The target is a fibronectin type-III domain of usherin.

Target sequence: PEGIPSPELFSDTPTSVIISWQPPTHPNGLVENFTIERRVKGKEEVTTLVTLPRSHSMRFIDKTSALSPWTKYEYRVLMSTLHGGTNSSAWVEVTTRPS

Starting antibody Fv, with its heavy chain (HC) and light chain (LC) each numbered sequentially: VH: QVQLVQSGAEVKKPGASVKVSCKASGYKSKRSYYHWVRQAPGQGLEWMGRIMWDKRDIKYAPRLQDRVTMTRDTSTSTVYMELSSLRSEDTAVYYCARTLSNVILYWGQGTTVTVSS VL: DVVMTQSPLSLPVTLGQPASISCKSSQSLLNSDGYDNVNWFQQRPGQSPRRLIYWVFNQASGVPDRFSGSGSGTDFTLKISRVEAEDVGVYYCMQNRQEQMTFGQGTRLEIK

Predicted starting complex, target first:
């Protein structure tokens, strides 16, 4: 399997989430970028938070004003390779801290 | 809410060993590191080493590498730091700290170790 | 080994006034984005260190807005916009590249 391992998530404040990921162990081509996506648990709408170049560290903090305290969100990481392949991790759930 | 709970204070004689425990609650990340940091009375913080939760990725501070051993017990969610051949200058408060992606998420409450004749 | 050097080591401040603490590393801490390697902590007398700032700029949970971090490369700063009595304690910078920590010497903040 060539999928991306699921990211690890930590809600540091009621409106922020630290996202930490790893590249797949056997990437199928040269990695070009990583994209972070978020959705509210139970909703289909997906928000693209950022696309980061391969040279970026594999961590990001989501501090958008869209995050509510004590709320379940899901995040995933997508990896795109030079020749157009895009793979995604599974969605991983996190609950933001209460106010 | 305390995420890291350390064992109680210890009094030791020179030449003995001490083993301090740090019990983690909740989240168990394969990529988390547990660090040990000590602070002698009136002094700054000194890093002793770290261990990764899910594999033997261990690194010790060079100054202490001959005397320190770090282990973990996954069944009890506990990490341990053992320091041998104790000297009076090892008198300090010993802290564990849990990190993810180079961020310290939690500090333990500290364990006072006193080495005296 | 990366050496972190703080200044000043002693910082008497008048209540309500700003305070600034500098931390310099012996090596550039920039990688591709650089900023995830520097953390700041507060230690009140008799207590464990408390997180203030991580990844150079990000306030930890429960930290008042008057605390902020800045810097890049080798030069990093912690600022307190208006010092309050509860801010007394020792402040440490720390780098954690490859999960190998080194700490600054600490800056003792006191109300004069």
């Amino acid at each position: 399997p060539e999928g991306i391992p699921s990211p690890e998530l930590f809600s540091d404040t009621p409106t922020s989430v630290i996202i930490s990921w790893q590249p797949p162990t056997h990437p199928n081509g040269l990695v070009e970028n990583f994209t972070i996506e978020r959705r509210v648990k139970g909703k289909e709408e997906v928000t693209t938070l950022v696309t980061l170049p391969r040279s970026h560290s594999m961590r990001f903090i989501d501090k958008t004003s869209a995050l509510s305290p004590w709320t379940k969100y899901e995040y995933r990481v997508l990896m795109s390779t030079l020749h157009g392949g895009t793979n995604s991790s599974a969605w991983v759930e996190v609950t933001t801290r209460p106010s | 809410q305390v995420q890291l709970v350390q064992s109680g204070a210890e009094v030791k004689k020179p030449g003995a060993s001490v083993k301090v425990s740090c019990k983690a609650s909740g989240y168990k990340s394969k990529r988390s590191y547990y660090h040990w940091v000590r602070q002698a009375p009136g002094q700054g913080l000194e890093w002793m080493g770290r261990i990764m939760w899910d594999k033997r990725d261990i690194k010790y501070a060079p100054r202490l590498q001959d005397r320190v051993t770090m282990t973990r017990d996954t069944s009890t969610s506990t990490v341990y730091m053992e320091l041998s051949s104790l000297r009076s200058e090892d008198t300090a408060v010993y802290y564990c700290a849990r990190t993810l992606s180079n961020v310290i998420l939690y500090w333990g409450q500290g364990t006072t170790v006193t080495v005296s004749s | 080994d990366v050496v972190m050097t703080q200044s000043p080591l002693s910082l008497p401040v008048t209540l309500g006034q700003p305070a600034s603490i500098s931390c310099k590393s012996s090596q550039s801490l920039l990688n591709s984005d650089g900023y995830d390697n520097v953390n700041w902590f507060q230690q009140r007398p008799g207590q464990s260190p408390r997180r203030l700032i991580y990844w150079v700029f990000n306030q930890a949970s429960g930290v008042p807005d008057r605390f902020s971090g800045s810097g890049s490369g080798t030069d990093f700063t912690l600022k307190i916009s208006r010092v309050e009595a509860e801010d007394v304690g020792v402040y440490y910078c720390m780098q954690n590249r490859q999960e190998q920590m080194t700490f600054g010497q600490g800056t003792r903040l006191e109300i004069k």

All structures and binding effects described here are predicted by computation, and none has been measured.

## Candidate 1: LC D36->S

LC D36 lies in CDR-L1 and makes no steady contact with the target. The predicted effect of replacing it with serine is essentially nil. Serine finds no lasting partner either, which suggests that the interface does not depend on a charge here. The starting design remains the reference, the best design so far and the basis for the next candidate.

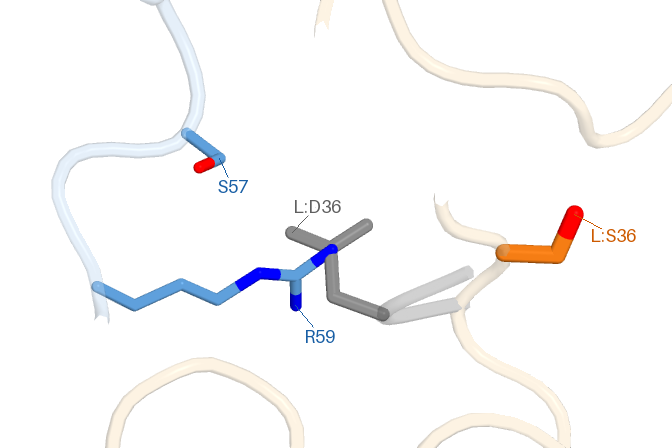
LC D36->S is shown with target S57 and R59, with the old side chain in gray, the new one in orange and target residues in blue. In every panel, a dashed line is a polar contact in that particular model; the discussion ignores those that don't recur across predictions.

## Candidate 2: HC N102->G

HC N102, in CDR-H3, only grazes target R59. With glycine in its place, the binder's hold on the target is expected to stay about the same. Glycine makes no steady contact, so the asparagine side chain probably contributes little. The reference is unchanged.

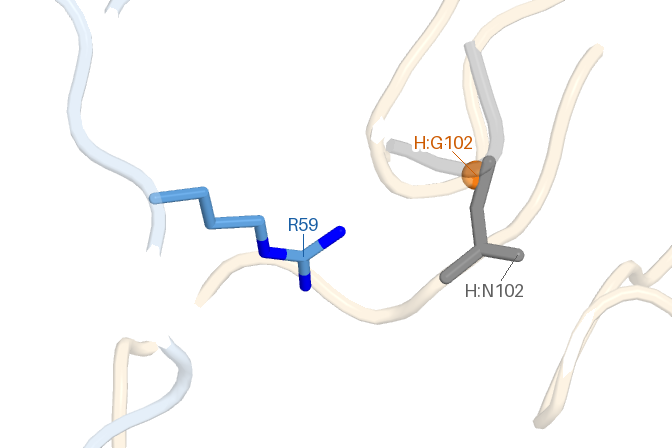
HC N102->G is shown with target R59.

## Candidate 3: HC L100->S

HC L100, in CDR-H3, rests against the target strand residues E8 and S20. Under replacement by serine, the interface is predicted to become much weaker. No reliable binding arrangement emerges, so new contacts cannot be assigned. A small polar side chain plausibly fails to cover the surface that leucine covers. The reference keeps leucine.

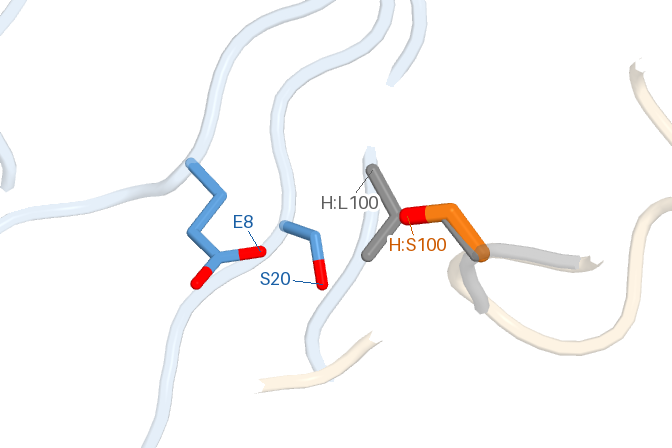
HC L100->S is superimposed on the reference pose, with target E8 and S20.

## Candidate 4: LC A60->K

LC A60, in CDR-L2, makes only glancing contact with target D12. Lysine here is predicted to be unfavorable for binding, and alanine stays. Although a positive charge might seem to suit a nearby aspartate, the candidate cannot be placed on the target with confidence, and there are no contacts to explain the loss.

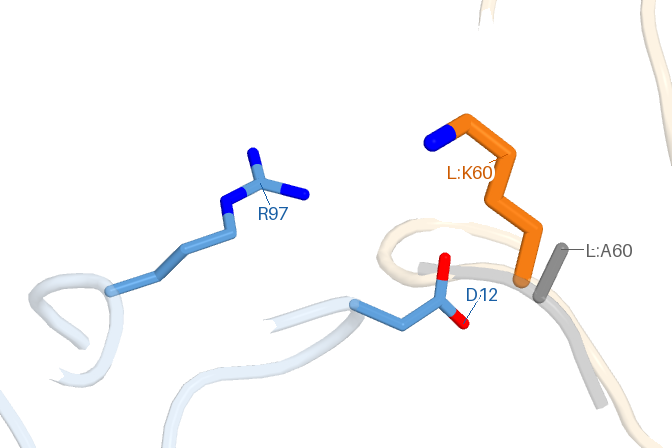
LC A60->K is shown with target D12 and R97.

## Candidate 5: HC L100->W

This replacement puts tryptophan where HC L100 meets target E8 and S20. With it present, the binder's hold is expected to loosen greatly. The bound arrangement is uncertain, and so is the cause. One possibility is that the surrounding loops, with their present sequence, do not accommodate the large, rigid ring. The reference again keeps leucine.

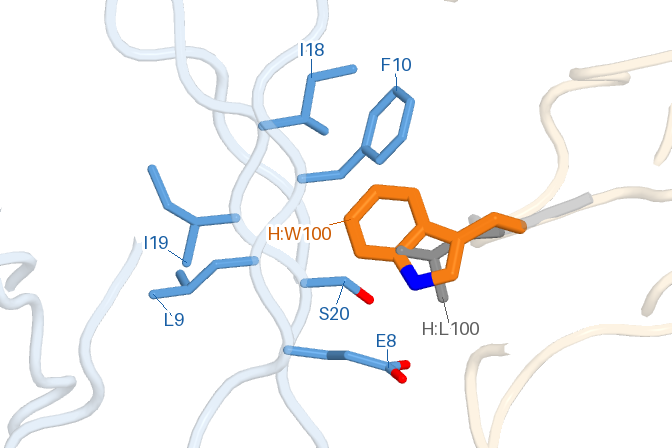
HC L100->W is shown with target E8, L9, F10, I18, I19 and S20.

## Candidate 6: HC S29->F

HC S29, in CDR-H1, forms a hydrogen bond with target E8. Under replacement by phenylalanine, the modelled interface becomes stronger, and this candidate becomes the reference.

The ring lies along target E8, L9 and F10. The serine's hydrogen bond disappears, as does one from HC Y27, but the backbones of HC K30 and R31 now bond to target E8. Burying more of the strand while giving its glutamate new partners probably outweighs the lost bonds.

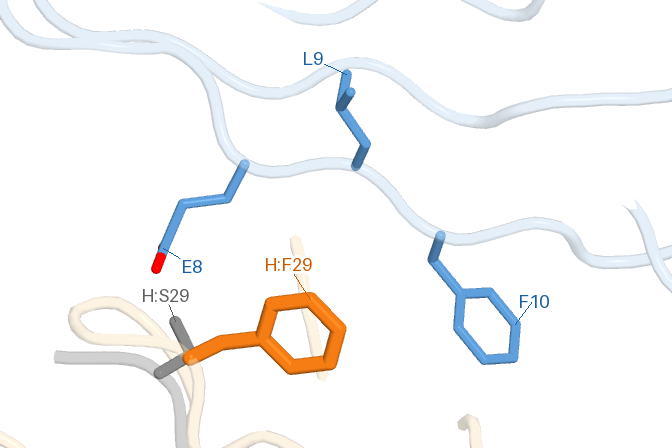
HC S29->F is shown with target E8, L9 and F10.

## Candidate 7: LC N31->Q

LC N31, in CDR-L1, hydrogen-bonds to the target loop residue S57. Lengthening it to glutamine has no appreciable effect on predicted binding. The longer amide keeps the bond, although LC D33 no longer rests against target S57. Either amide appears able to do the job, and the reference retains asparagine.

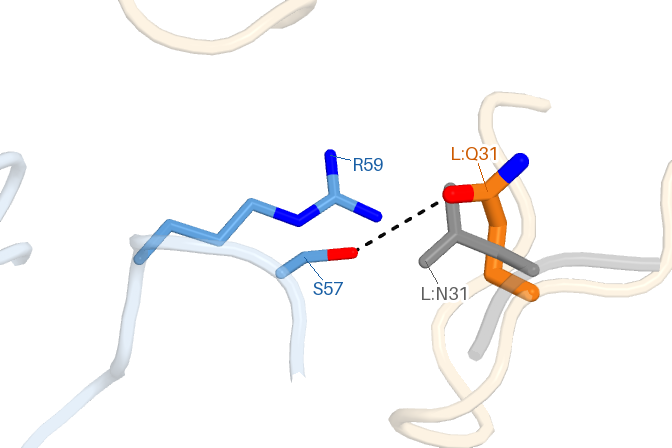
LC N31->Q is shown with target S57 and R59.

## Candidate 8: LC N31->D + LC Q59->R

LC N31 bonds to target S57, while LC Q59, in CDR-L2, only brushes target D12 and T13. With both replacements present, the binder's hold is expected to remain much as it is, so neither is kept.

LC D31 forms a salt bridge with target R59 in place of the old bond, and the new arginine stays marginal. HC V103 gains contact with target I18, and LC Y35 with target R59, but LC S32 loses its bond to the backbone of target S55. These gains and losses may cancel.

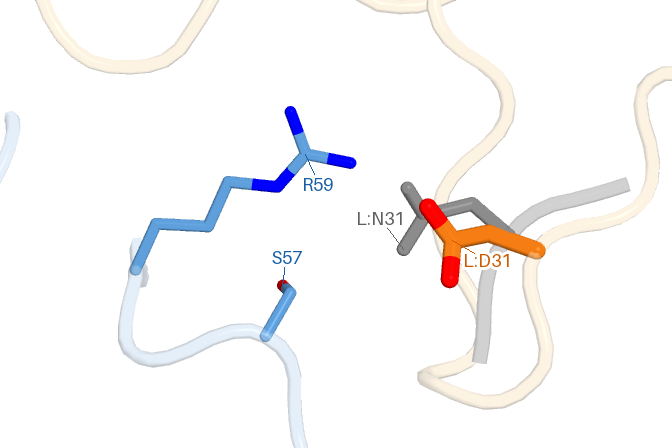
LC N31->D is shown with target S57 and R59.

## Candidate 9: HC R31->Y

HC R31, in CDR-H1, lies against target E8 and Q22. It makes a salt bridge and a backbone hydrogen bond to that glutamate, and also bonds to the backbone of target S20. Under replacement by tyrosine, the interface is predicted to become stronger, and HC Y31 enters the reference.

Tyrosine gives up the salt bridge but keeps the backbone bond to target E8 and the contact with target Q22. Meanwhile HC L100 settles against target E8, and HC V103 against target I18. The gain may come from this wider packing, since salt bridges near solvent are often worth little.

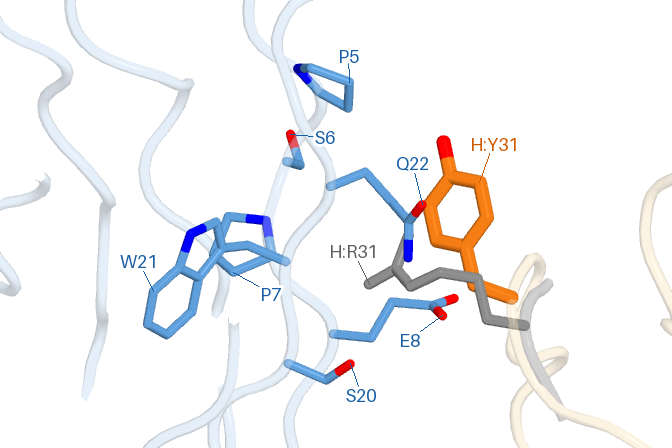
HC R31->Y is shown with target residues including E8, S20 and Q22.

## Candidate 10: HC L105->Y + LC D33->Y

HC L105, in CDR-H3, touches target F10. LC D33, in CDR-L1, sits against target H56 and S57 and forms a salt bridge with target R59. The pair of tyrosines is predicted to be highly unfavorable for binding and is discarded.

No dependable pose is found. Crowding near target F10 and removal of the charge facing target R59 are both plausible causes, but this candidate cannot separate them.

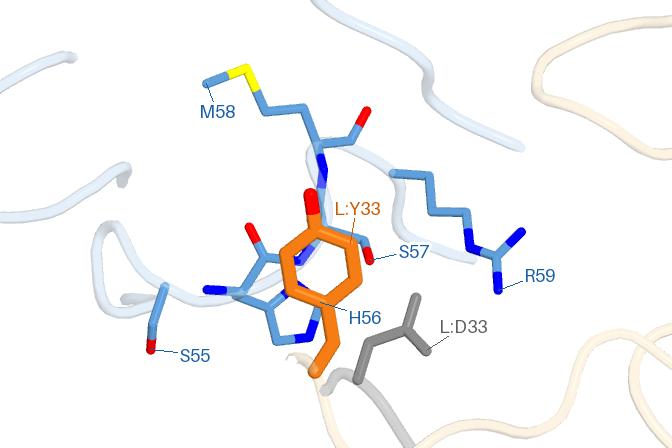
LC D33->Y is superimposed on the reference pose, with target S55 through R59.

## Candidate 11: LC S61->Y

LC S61, in CDR-L2, engages only target D12, through close contact and hydrogen bonds involving the backbones. Provided tyrosine is present, the binder's hold is expected to tighten, and this candidate becomes the reference.

The backbone of LC Y61 still bonds to target D12, while its ring spreads over target D12, T13, P14 and R97. A broad aromatic face probably suits this site because it can lie against both a proline ring and the long side chain of arginine.

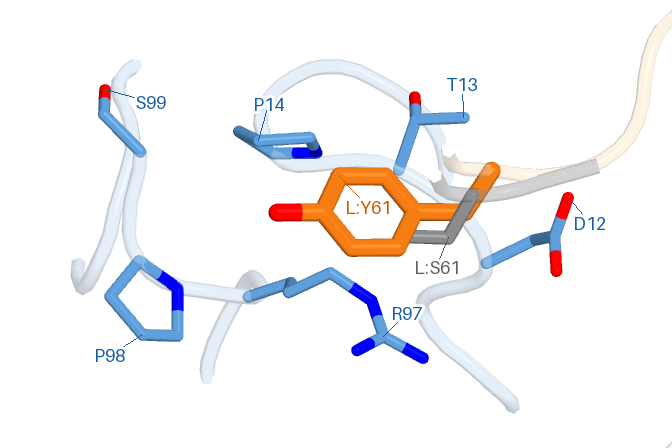
LC S61->Y is shown with target D12 through P14 and R97 through S99.

## Candidate 12: LC S32->K

LC S32, in CDR-L1, hydrogen-bonds to the backbone of target S55. Under replacement by lysine, the modelled interface becomes neither clearly stronger nor weaker. Lysine leans against the same residue without the bond, apparently an even exchange. The reference keeps serine.

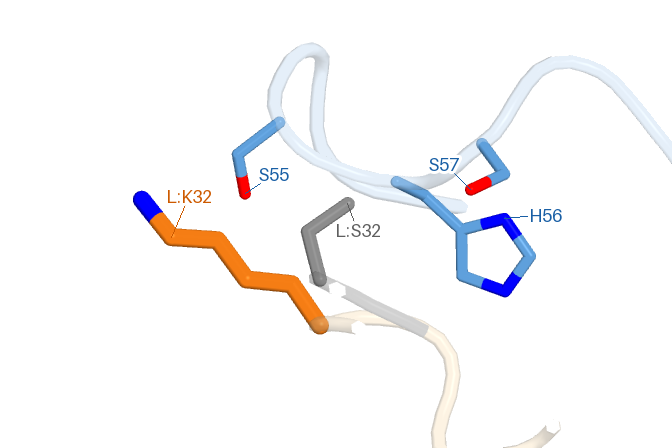
LC S32->K is shown with target S55, H56 and S57.

## Candidate 13: LC S32->K + LC Y61->S

LC S32 bonds to the backbone of target S55, and LC Y61 covers target D12, T13, P14 and R97. The computed effect of replacing both is unfavorable, and the reference stands.

The lysine has no steady contact, and LC S61 makes only a hydrogen bond to the backbone of target D12. Because the lysine alone is neutral in candidate 12, the loss most likely comes from removing the ring.

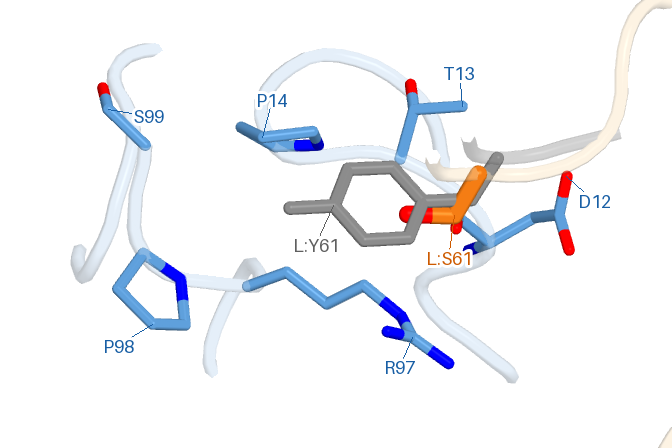
LC Y61->S is shown with target D12 through P14 and R97 through S99.

## Candidate 14: LC Y61->V

Here valine replaces the tyrosine that spans target D12, T13, P14 and R97. With valine present, the binder's hold is expected to loosen, so tyrosine stays.

Valine preserves the backbone bond to target D12 and touches target T13 and R97, but no longer packs against target D12 or P14. Nonpolar character alone seems insufficient without the reach of the ring.

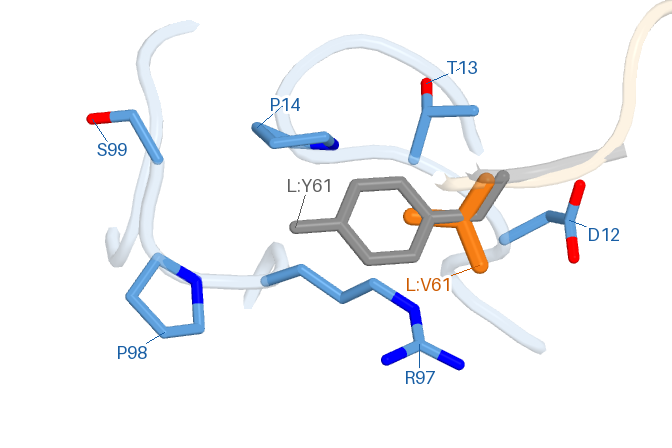
LC Y61->V is shown with target D12 through P14 and R97 through S99.

## Candidate 15: HC L100->W + HC S101->V

In the reference, HC L100 touches target S20. Its CDR-H3 neighbor HC S101 hydrogen-bonds to that serine and lies against target R59, to which its backbone also bonds. Under the two replacements, the interface is predicted to become stronger, and both enter the reference.

Tryptophan hydrogen-bonds to target E8 and covers target E8, L9, F10, I18 and S20. Valine loses the bond to target S20 but retains both interactions with target R59. Elsewhere, HC Y31 loses its backbone bond to target E8, and HC Y106 leaves target F10.

An indole, with its wide face and NH donor, plausibly suits this partly nonpolar, partly acidic patch. Yet the same tryptophan fares very poorly in candidate 5. The difference could lie in HC V101 or in the three aromatic replacements adopted since then, so neither member of the pair can take sole credit.

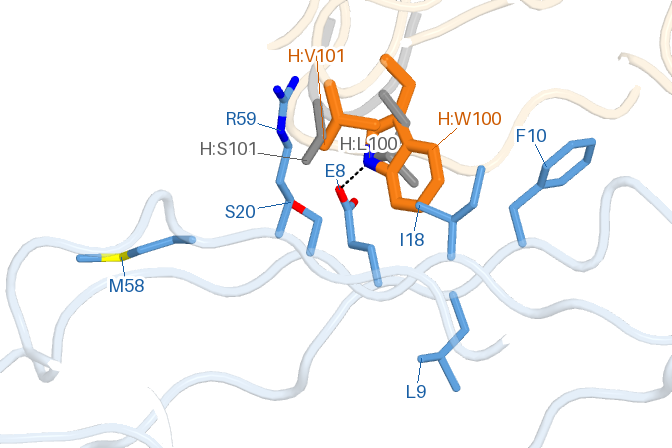
HC L100->W + HC S101->V is shown with target E8, L9, F10, I18, S20, M58 and R59.

## Candidate 16: HC K28->T + LC Y61->S

HC K28, in CDR-H1, just skims target E8 and L9, while LC Y61 lies over target D12, T13, P14 and R97. This pair of replacements is predicted to be unfavorable for binding and is not kept.

Threonine makes no lasting contact. Serine hydrogen-bonds to target R97 and the backbone of target D12, but these bonds apparently do not make up for the ring. That reading agrees with candidate 13, although the threonine is not tested alone.

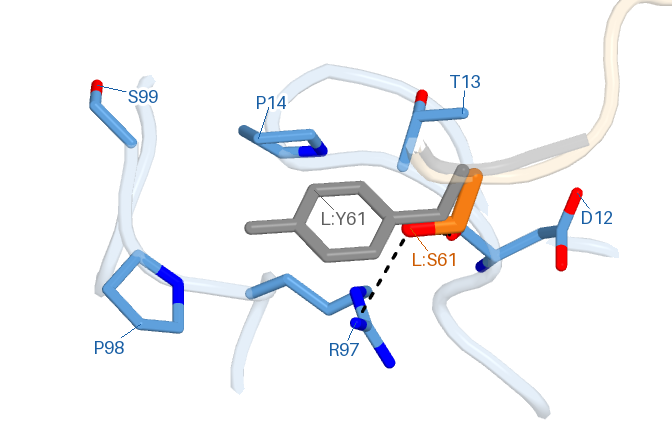
LC Y61->S is shown with target D12 through P14 and R97 through S99.

## Candidate 17: HC Y31->F + HC V103->I

HC Y31 rests against target E8 and Q22, while HC V103, in CDR-H3, now has no steady contact. With both replacements present, the binder's hold is expected to stay about the same, and the reference is unchanged.

Phenylalanine keeps the contact with target Q22, isoleucine scarcely reaches target I18, and HC F29 loses contact with target L9. The tyrosine hydroxyl appears dispensable, at least in this combination.

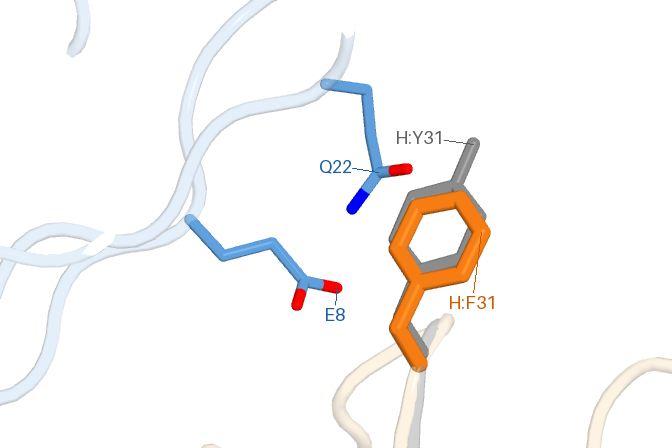
HC Y31->F is shown with target E8 and Q22.

## Candidate 18: LC Y61->P

LC Y61 bonds through its backbone to target D12, besides covering that residue and target T13, P14 and R97. Under replacement by proline, the modelled interface becomes much weaker, and tyrosine is retained.

Proline touches only target D12, the backbone bond is gone, and HC F29 loses contact with target L9. Proline has no backbone NH and restricts the shape of a loop, which may compound the loss of the aromatic ring.

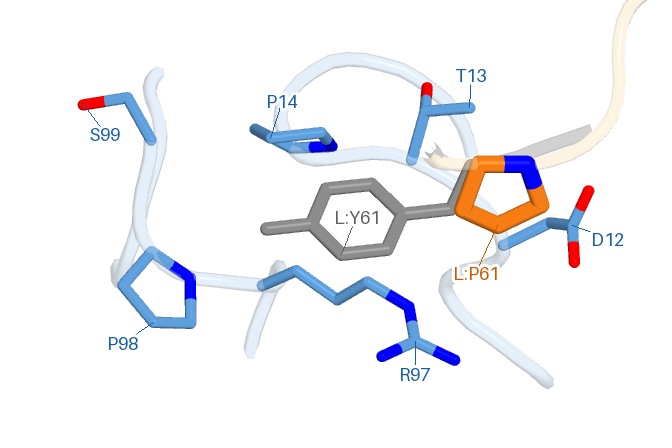
LC Y61->P is shown with target D12 through P14 and R97 through S99.

## The resulting design

The best design overall is candidate 15, which carries HC S29->F + HC R31->Y + HC L100->W + HC S101->V + LC S61->Y. It is predicted to bind far better than the starting design, and its interface is modelled with confidence.

Final sequence: VH: QVQLVQSGAEVKKPGASVKVSCKASGYKFKYSYYHWVRQAPGQGLEWMGRIMWDKRDIKYAPRLQDRVTMTRDTSTSTVYMELSSLRSEDTAVYYCARTWVNVILYWGQGTTVTVSS VL: DVVMTQSPLSLPVTLGQPASISCKSSQSLLNSDGYDNVNWFQQRPGQSPRRLIYWVFNQAYGVPDRFSGSGSGTDFTLKISRVEAEDVGVYYCMQNRQEQMTFGQGTRLEIK

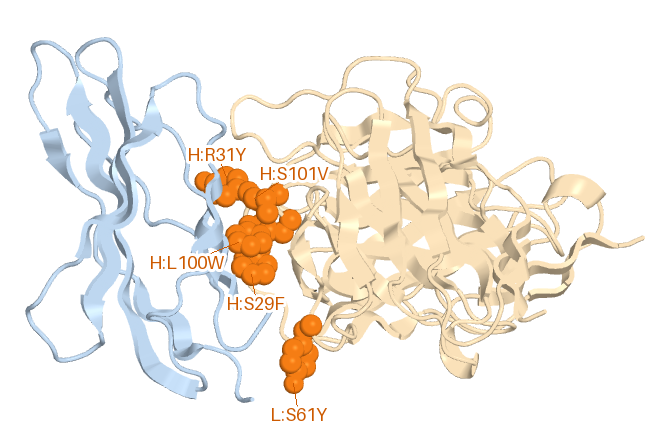
The final complex is shown with the target in pale blue, the binder in pale orange and the side chains that differ from the start as orange spheres.

The predictions favor aromatic side chains over two regions of the target. On and beside the strands bearing target E8, F10 and S20, they favor phenylalanine at HC 29, an aromatic ring at HC 31, and tryptophan at HC 100 together with valine at HC 101. Over the loops bearing target D12, P14 and R97, they favor tyrosine at LC 61.

Several original residues complete the modelled interface. HC L105 meets target F10, and LC Y54 and W55 cover target I18 and I61. LC D33 pairs its charge with target R59, as LC R51 does with target D12. Keeping this chemistry is prudent, although none of these positions is tested alone. The replacements tried at LC 31, 32, 36 and 59 and at HC 102 and 103 offer no predicted gain.

The predictions argue against serine at HC 100, tryptophan there in the otherwise unchanged starting sequence, lysine at LC 60, and paired tyrosines at HC 105 and LC 33. At LC 61 they disfavor giving up the ring for serine, valine or, most of all, proline.